# Editing a nanobody against small ribosomal subunit protein uS8

The target was small ribosomal subunit protein uS8: MNSTGIMVRMNVLADALKSINNAEKRGKRQVLIRPCSKVIVRFLTVMMKHGYIGEFEIIDDHRAGKIVVNLTGRLNKCGVISPRFDLQLKDLEKWQNNLLPSRQFGFIVLTTSAGIMDHEEARRKHTGGKILGFFF

The starting nanobody, numbered sequentially along its chain: QVQLQESGGGLVQPGGSLRLSCAASGSFRSILIMGWYRQAPGKQREQVATILVGGSTEYADSVKGRFTISRDNAKNTVYLQMNSLKPEDTAVYYCNANYITRRGDYVESWGQGTQVTVSS

Computed backbone of the complex, before any changes:
Amino acid sequence: MNSTGIMVRMNVLADALKSINNAEKRGKRQVLIRPCSKVIVRFLTVMMKHGYIGEFEIIDDHRAGKIVVNLTGRLNKCGVISPRFDLQLKDLEKWQNNLLPSRQFGFIVLTTSAGIMDHEEARRKHTGGKILGFFF
Amino acid sequence: QVQLQESGGGLVQPGGSLRLSCAASGSFRSILIMGWYRQAPGKQREQVATILVGGSTEYADSVKGRFTISRDNAKNTVYLQMNSLKPEDTAVYYCNANYITRRGDYVESWGQGTQVTVSS
């Protein structure tokens, strides 16, 4: 399994999101993530799109890479959902209601045949997928 | 933290049936995934059956058609109905839950296990 594989890389993603949680709880303005992976970058892109983190910078260290993430203090929690299961669109509402703090706060991040996206985009594209994680 | 208590294990003859129960207690916002895993002596723990908060289920190929997982959300309890039991089903069966805490942490808990022995 290489560093970009979703199953083994769930531990790498989980570690990255734990680091972000810890840094936000401590009030830090930045956090360093290593290694860099495509799954981590795409997850962070969704978080940034919704304003839960600031911009991030990918640093090529000619190894597995690093990511410097700017933190805004707006993120309460992020995490990985494990183990992974295929969810149909009809199941997303039950997961929203049980996982997120309210209907208007937070996002579920999915990996789908069309890529990694939040649950609102998944609904618009009429696609199900595997739940990757959440943030709120 | 969630505590899981299994019951229903025991000794049964081949072809027999058992029903395992696992009750979840403690503090949590929601339990999203519950399931059963088993471990035979000298082997790694393996998934047997899993049920999601929405009711979707997944089974190991070795138990499909013989085992049924179900969930009573009001009692926070998961059940495993095991029919047509075979000696190779002999193992310690562990309940597993993945849940979200009231603070928003996604956490995994395991039960202490219940022995199932299938022998003539």
């Amino acid at each position: 399994m290489n560093s970009t594989g979703i199953m083994v890389r769930m531990n790498v993603l989980a570690d990255a999101l734990k680091s972000i949680n810890n840094a936000e709880k401590r009030g830090k303005r930045q956090v360093l993530i290593r290694p860099c992976s495509k799954v981590i970058v795409r997850f962070l892109t969704v978080m940034m799109k919704h304003g839960y983190i600031g911009e991030f910078e990918i640093i090529d260290d000619h190894r597995a890479g690093k990511i410097v993430v700017n933190l805004t203090g707006r993120l309460n929690k992020c995490g990985v959902i494990s183990p992974r299961f295929d969810l149909q669109l009809k199941d997303l509402e039950k997961w929203q209601n049980n996982l997120l703090p309210s209907r208007q706060f937070g996002f579920i991040v999915l990996t789908t045949s069309a890529g990694i996206m939040d649950h609102e985009e998944a609904r618009r594209k009429h696609t199900g997928g595997k739940i990757l994680g959440f943030f709120f | 933290q969630v505590q899981l208590q299994e019951s229903g294990g025991g000794l049964v003859q081949p072809g027999g049936s058992l029903r395992l129960s696992c009750a979840a207690s403690g503090s949590f916002r929601s339990i999203l995934i519950m399931g059963w895993y088993r471990q035979a002596p000298g082997k790694q723990r393996e998934q047997v059956a899993t049920i999601l908060v929405g009711g979707s289920t997944e089974y190991a190929d070795s138990v499909k058609g013989r085992f049924t997982i179900s969930r009573d959300n009001a009692k926070n309890t998961v059940y495993l109905q095991m029919n047509s039991l075979k000696p190779e089903d002999t193992a310690v069966y562990y309940c597993n839950a993945n849940y979200i805490t009231r603070r928003g942490d996604y956490v995994e808990s395991w039960g202490q296990g219940t022995q199932v022995t299938v022998s003539s």

None of these binders was made or assayed; all structures and binding effects are predictions.

## Design 1: p.Val53Ala and p.Gly54Ala

Two neighbours in the binder's CDR2 loop became alanine: Val53, which lay against target Trp95 and Asn98, and Gly54, which grazed target Lys94. The design ranked far lower than the starting nanobody, which remained the reference.

No reliable binding pose emerged. Trimming the valine may have removed useful packing, or the loop may have needed glycine's flexibility.

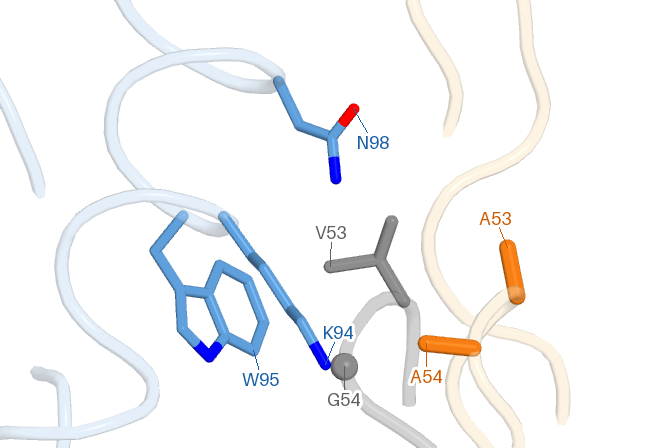
Edits p.Val53Ala and p.Gly54Ala, with old side chains in gray, new ones in orange, and target Lys94, Trp95 and Asn98 in blue. Dashes in these pictures mark polar contacts in a single prediction; only those that persist from model to model count as bonds in the text.

## Design 2: p.Leu52Thr

Binder Leu52, in CDR2, rested on target Phe85 and was replaced by threonine. Predicted binding was much weaker, and the edit was dropped.

Thr52 reached target Phe85 and Trp95, but binder Ser30, Ile33 and Glu58 lost interactions with target Asn98, Trp95 and Phe85, respectively. A polar, beta-branched residue beside these rings probably unsettled the surrounding fit.

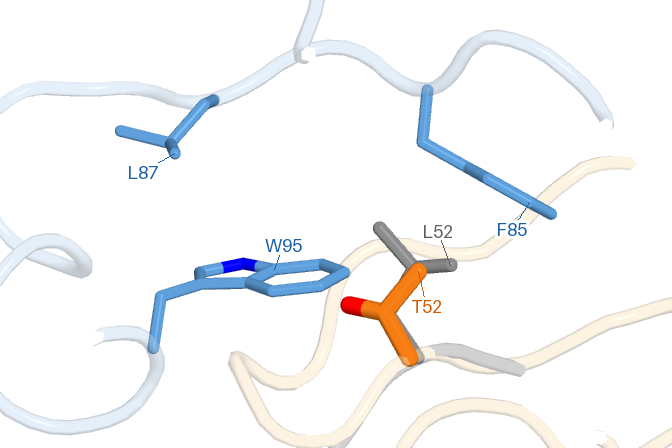
Edit p.Leu52Thr beside target Phe85, Leu87 and Trp95.

## Design 3: p.Val53Ile and p.Tyr106Phe

Binder Val53, against target Trp95 and Asn98, grew to isoleucine. CDR3 Tyr106, which touched target Ile81 and Phe134 and hydrogen-bonded to the Ser82 backbone, lost its hydroxyl. This was a far poorer predicted binder, so the reference stood.

The nanobody could not be placed with confidence, leaving no contacts to interpret. Extra bulk at 53 and the missing hydroxyl were both plausible causes.

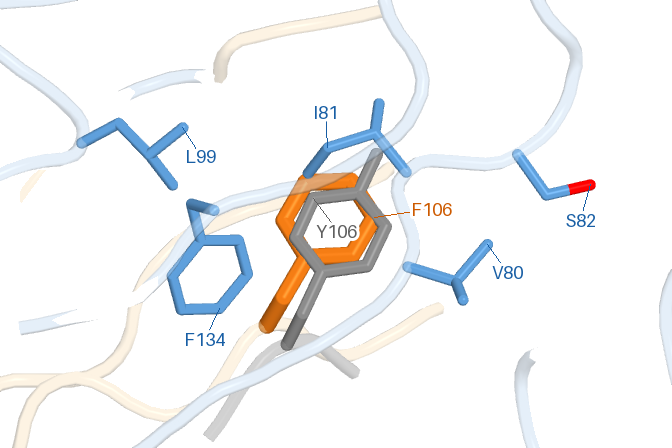
Edit p.Tyr106Phe with target Val80, Ile81, Ser82, Leu99 and Phe134.

## Design 4: p.Leu52Gly and p.Arg103Asp

Glycine replaced binder Leu52, which lay on target Phe85, and aspartate replaced CDR3 Arg103, whose backbone hydrogen-bonded to target Lys77. The pair outperformed the reference in silico, and both edits were carried forward.

Gly52 only brushed target Phe85 and Trp95, binder Thr50 lost its Phe85 contact, and Asp103 kept the backbone bond. The contacts did not explain the gain. Glycine may have relieved crowding, or a negative charge may have suited the lysine's surroundings.

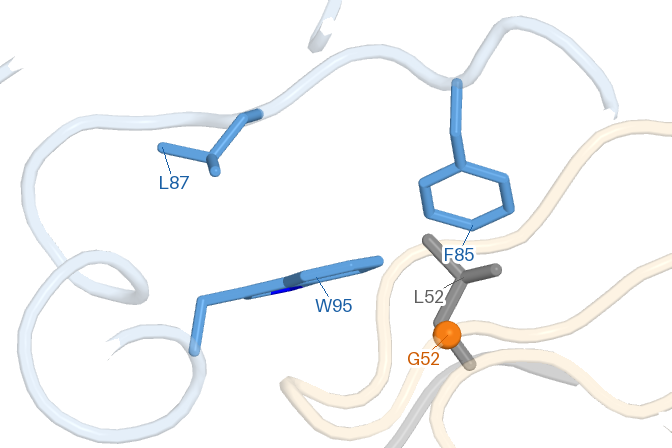
Edit p.Leu52Gly near target Phe85, Leu87 and Trp95.

## Design 5: p.Leu32Phe and p.Asn98Gly

Binder Leu32, in CDR1, sat against target Trp95, Asn98 and Leu99 and became phenylalanine. The binder's own Asn98, in CDR3, skimmed target Ser82 and Pro83 and became glycine. The modelled interface deteriorated, and neither edit was kept.

Both positions retained their partners. CDR2 gained contacts, including a salt bridge from Glu58 to target Lys130, while binder Arg29, Val53 and Ile100 lost interactions with target Leu99, Asn98 and Phe134, respectively. The larger ring or a looser CDR3 may have shifted the fit.

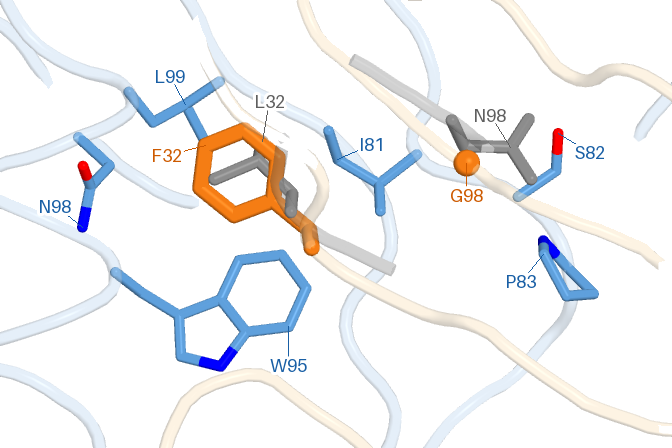
Edits p.Leu32Phe and p.Asn98Gly with target Ser82, Pro83, Trp95, Asn98 and Leu99.

## Design 6: p.Gly52Asn and p.Tyr106Phe

Binder Gly52, scarcely in contact with target Phe85 and Trp95, became asparagine. Binder Tyr106, against target Ile81, Ser82 and Phe134 and bonded to the Ser82 backbone, became phenylalanine. The design ranked much lower and was set aside.

Asn52 met target Phe85 and Trp95, but Phe106 held only Ile81, and binder Arg29 and Asp103 lost hydrogen bonds. Either edit could have been responsible, although Phe106 had now appeared in two large setbacks, suggesting that the hydroxyl mattered.

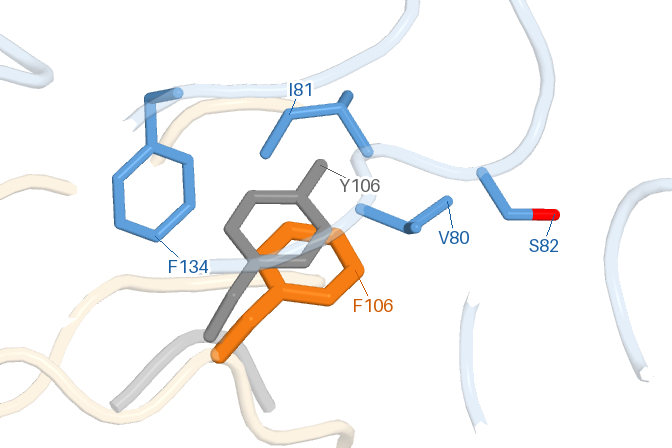
Edit p.Tyr106Phe among target Val80, Ile81, Ser82 and Phe134.

## Design 7: p.Gly104Asp

Aspartate replaced binder Gly104, a CDR3 residue in glancing contact with target Lys77, Phe134 and Phe136. Predicted binding was stronger, making this the new reference.

Asp104 settled against target Lys77 and Phe136, although binder Ile100 left target Leu99 and binder Asp103 lost its bond to Lys77. The added side chain probably filled unused space while bringing negative charge near the lysine, though no salt bridge from it was modelled.

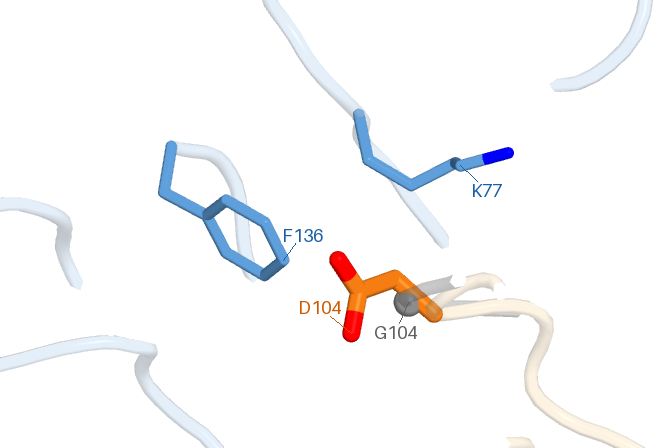
Edit p.Gly104Asp beside target Lys77 and Phe136.

## Design 8: p.Thr50Val and p.Ile100Met

CDR2 Thr50, again touching target Phe85 in this reference, became valine, and CDR3 Ile100, against target Phe134, became methionine. The result was a better predicted binder and took over as the reference.

Val50 stayed on Phe85, while Met100 spanned target Leu99, Phe134 and Phe136. Binder Ser30 lost a hydrogen bond to target Asn98, and binder Asp104 came away from target Lys77. Flexible methionine plausibly covered the hydrophobic patch more fully, and valine offered Phe85 a methyl in place of a hydroxyl, but their contributions were not separated.

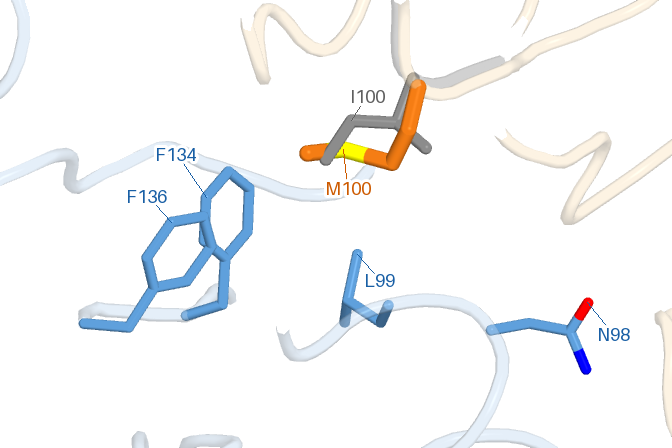
Edit p.Ile100Met with target Asn98, Leu99, Phe134 and Phe136.

## Design 9: p.Leu32Ser

Binder Leu32, nestled against the target helix at Trp95, Asn98 and Leu99, was shortened to serine. The design underperformed in silico, so leucine stayed.

Ser32 hydrogen-bonded to target Asn98 but gave up the packing. Despite some gains elsewhere, binder Met100 lost target Phe136 and binder Tyr106 lost target Ser82. A hydrogen bond apparently could not repay the loss of nonpolar cover.

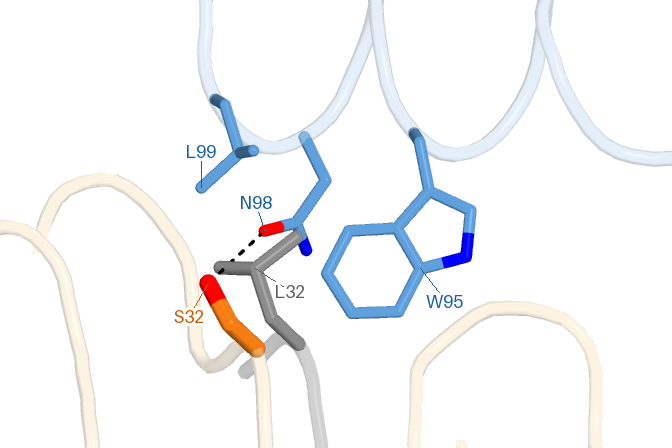
Edit p.Leu32Ser facing target Trp95, Asn98 and Leu99.

## Design 10: p.Arg29Lys and p.Gly52Pro

Lysine replaced CDR1 Arg29, which hydrogen-bonded to the backbone of target Asn98 and Leu99. Proline replaced binder Gly52, at the fringe of target Phe85 and Trp95. Predicted binding was weaker, and the reference was retained.

Lys29 made no lasting contact. Pro52 touched Phe85, but binder Ser56 and Glu58 lost hydrogen bonds to target Asp91 and Asp86, respectively. Lysine may have lacked the reach and multiple donor atoms of arginine, and proline may have distorted CDR2.

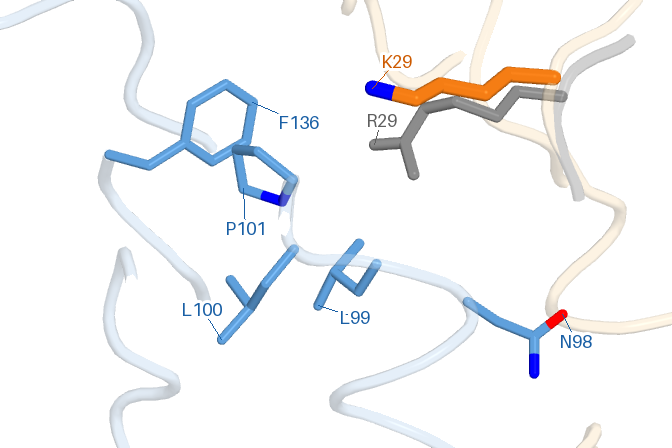
Edit p.Arg29Lys near target Asn98, Leu99, Leu100 and Pro101.

## Design 11: p.Ser30Lys and p.Val50His

CDR1 Ser30, which touched target Asn98 and bonded to its backbone, became lysine, while binder Val50, on target Phe85, became histidine. The modelled interface deteriorated sharply, and both edits were discarded.

Lys30 still touched and hydrogen-bonded to target Asn98, and His50 met target Pro83 and Phe85. These contacts did not account for the drop; accommodating larger polar groups may have been costly.

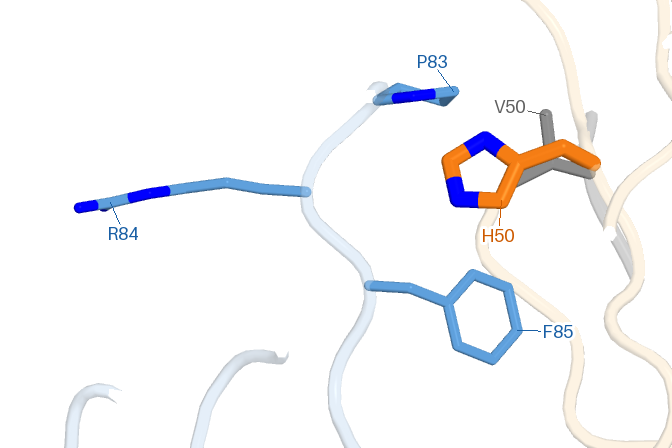
Edit p.Val50His beside target Pro83, Arg84 and Phe85.

## Design 12: p.Leu32His and p.Tyr106Thr

Histidine replaced binder Leu32, against target Trp95, Asn98 and Leu99, and threonine replaced binder Tyr106, against target Ile81, Ser82 and Phe134. The combination ranked lower and was not adopted.

His32 contacted target Ile81, Trp95 and Leu99, whereas Thr106 kept only Phe134, and binder Met100 lost target Phe136. New hydrogen bonds formed elsewhere but seemingly did not offset the reduced hydrophobic packing.

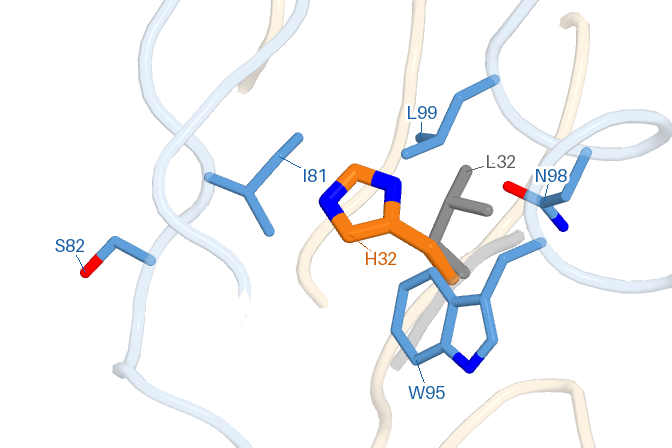
Edit p.Leu32His with target Ile81, Trp95, Asn98 and Leu99.

## Design 13: p.Ile33Leu and p.Gly54Ser

CDR1 Ile33, in contact with target Pro83, Phe85 and Trp95, became leucine. Binder Gly54, just reaching target Asp91, Lys94 and Trp95, became serine. A poorer predicted binder resulted, leaving the reference unchanged.

The nanobody bound in a different pose, with Leu33 against target Ile81, Phe85 and Trp95 and the Ser54 backbone bonded to target Asn98. Altered branching at 33 or reduced flexibility at 54 could have disfavored the earlier arrangement.

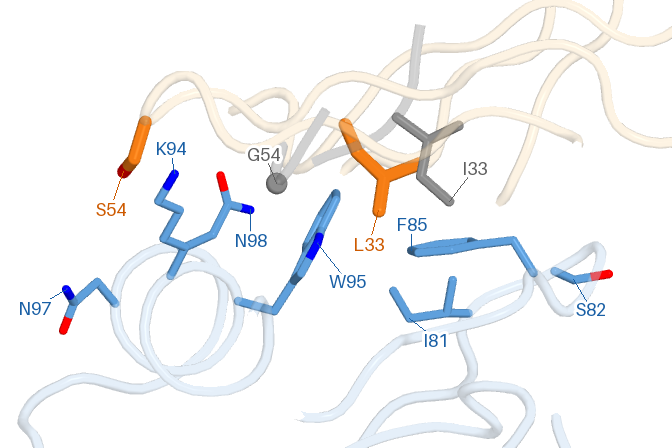
Edits p.Ile33Leu and p.Gly54Ser with target Ile81, Phe85, Trp95 and Asn98.

## Design 14: p.Val53Leu

Binder Val53, lying on target Trp95 and Asn98, was lengthened to leucine. In silico the design underperformed, and valine was kept.

Leu53 added target Lys94 to its contacts, but binder Ser56 lost its bond to target Asp91, and binder Glu58 lost its hold on target Phe85 and Asp86. The longer side chain probably displaced the rest of CDR2.

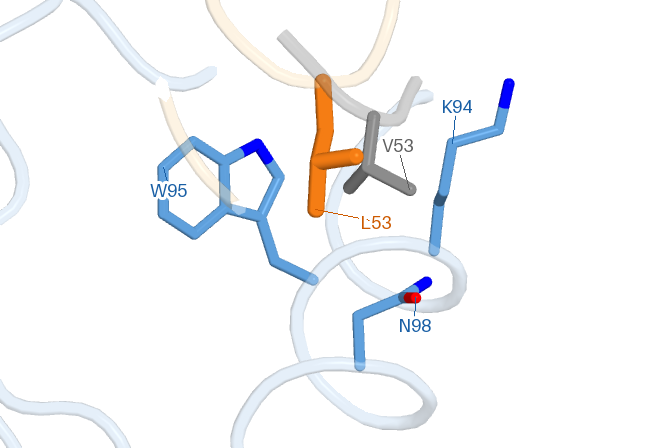
Edit p.Val53Leu against target Lys94, Trp95 and Asn98.

## Design 15: p.Tyr106Thr

Threonine alone replaced binder Tyr106, which lay against target Ile81, Ser82 and Phe134 and bonded to the Ser82 backbone. Predicted binding was weaker, so tyrosine remained.

Thr106 touched target Ile81 and Phe134 and bonded to the Val80 backbone, while binder Asn98 took over the bond to target Ser82. Binder Met100 again lost target Phe136. The tyrosine ring may therefore have supported CDR3 packing in a way that substitute hydrogen bonds could not.

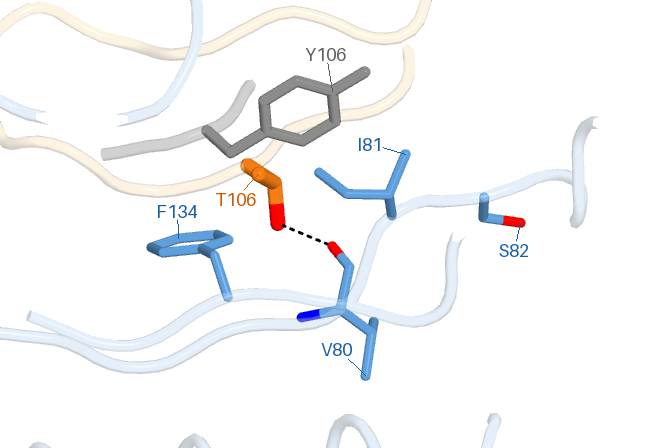
Edit p.Tyr106Thr among target Val80, Ile81, Ser82 and Phe134.

## The final design and what the target favored

Design 8 was the best overall, carrying p.Thr50Val, p.Leu52Gly, p.Ile100Met, p.Arg103Asp and p.Gly104Asp. It ranked far higher than the starting nanobody, and its interface was predicted with confidence.

Its sequence: QVQLQESGGGLVQPGGSLRLSCAASGSFRSILIMGWYRQAPGKQREQVAVIGVGGSTEYADSVKGRFTISRDNAKNTVYLQMNSLKPEDTAVYYCNANYMTRDDDYVESWGQGTQVTVSS

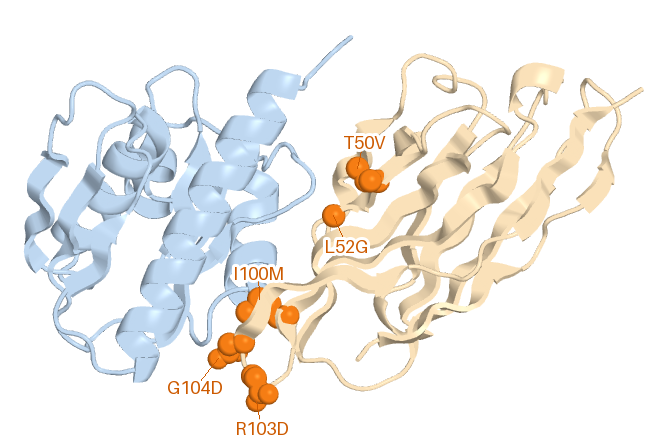
The final complex, with the target in pale blue, the binder in pale orange and side chains that differ from the start as orange spheres.

The predictions favored closely fitted nonpolar side chains over target Phe85, Trp95 and Leu99, supplied by binder Leu32, Ile33, Val50 and Val53, with glycine at 52 and 54. In CDR3, they favored a long, flexible Met100 across target Leu99, Phe134 and Phe136, and Tyr106 with both its ring and its hydroxyl.

Around this core, binder Arg29, Ser30, Ser56 and Glu58 provided hydrogen bonds, and aspartates at 103 to 105 lay near target Lys77, with Asp105 forming the salt bridge. Of the retained edits, only p.Gly104Asp was assessed alone.

The predictions argued against threonine at binder position 52, serine at 32, extra bulk at 53 and replacing Tyr106. Paired edits also cast doubt on larger polar residues at 30 and 50. Above all, they disfavored gaining a local contact at the expense of packing and hydrogen bonds elsewhere in the interface.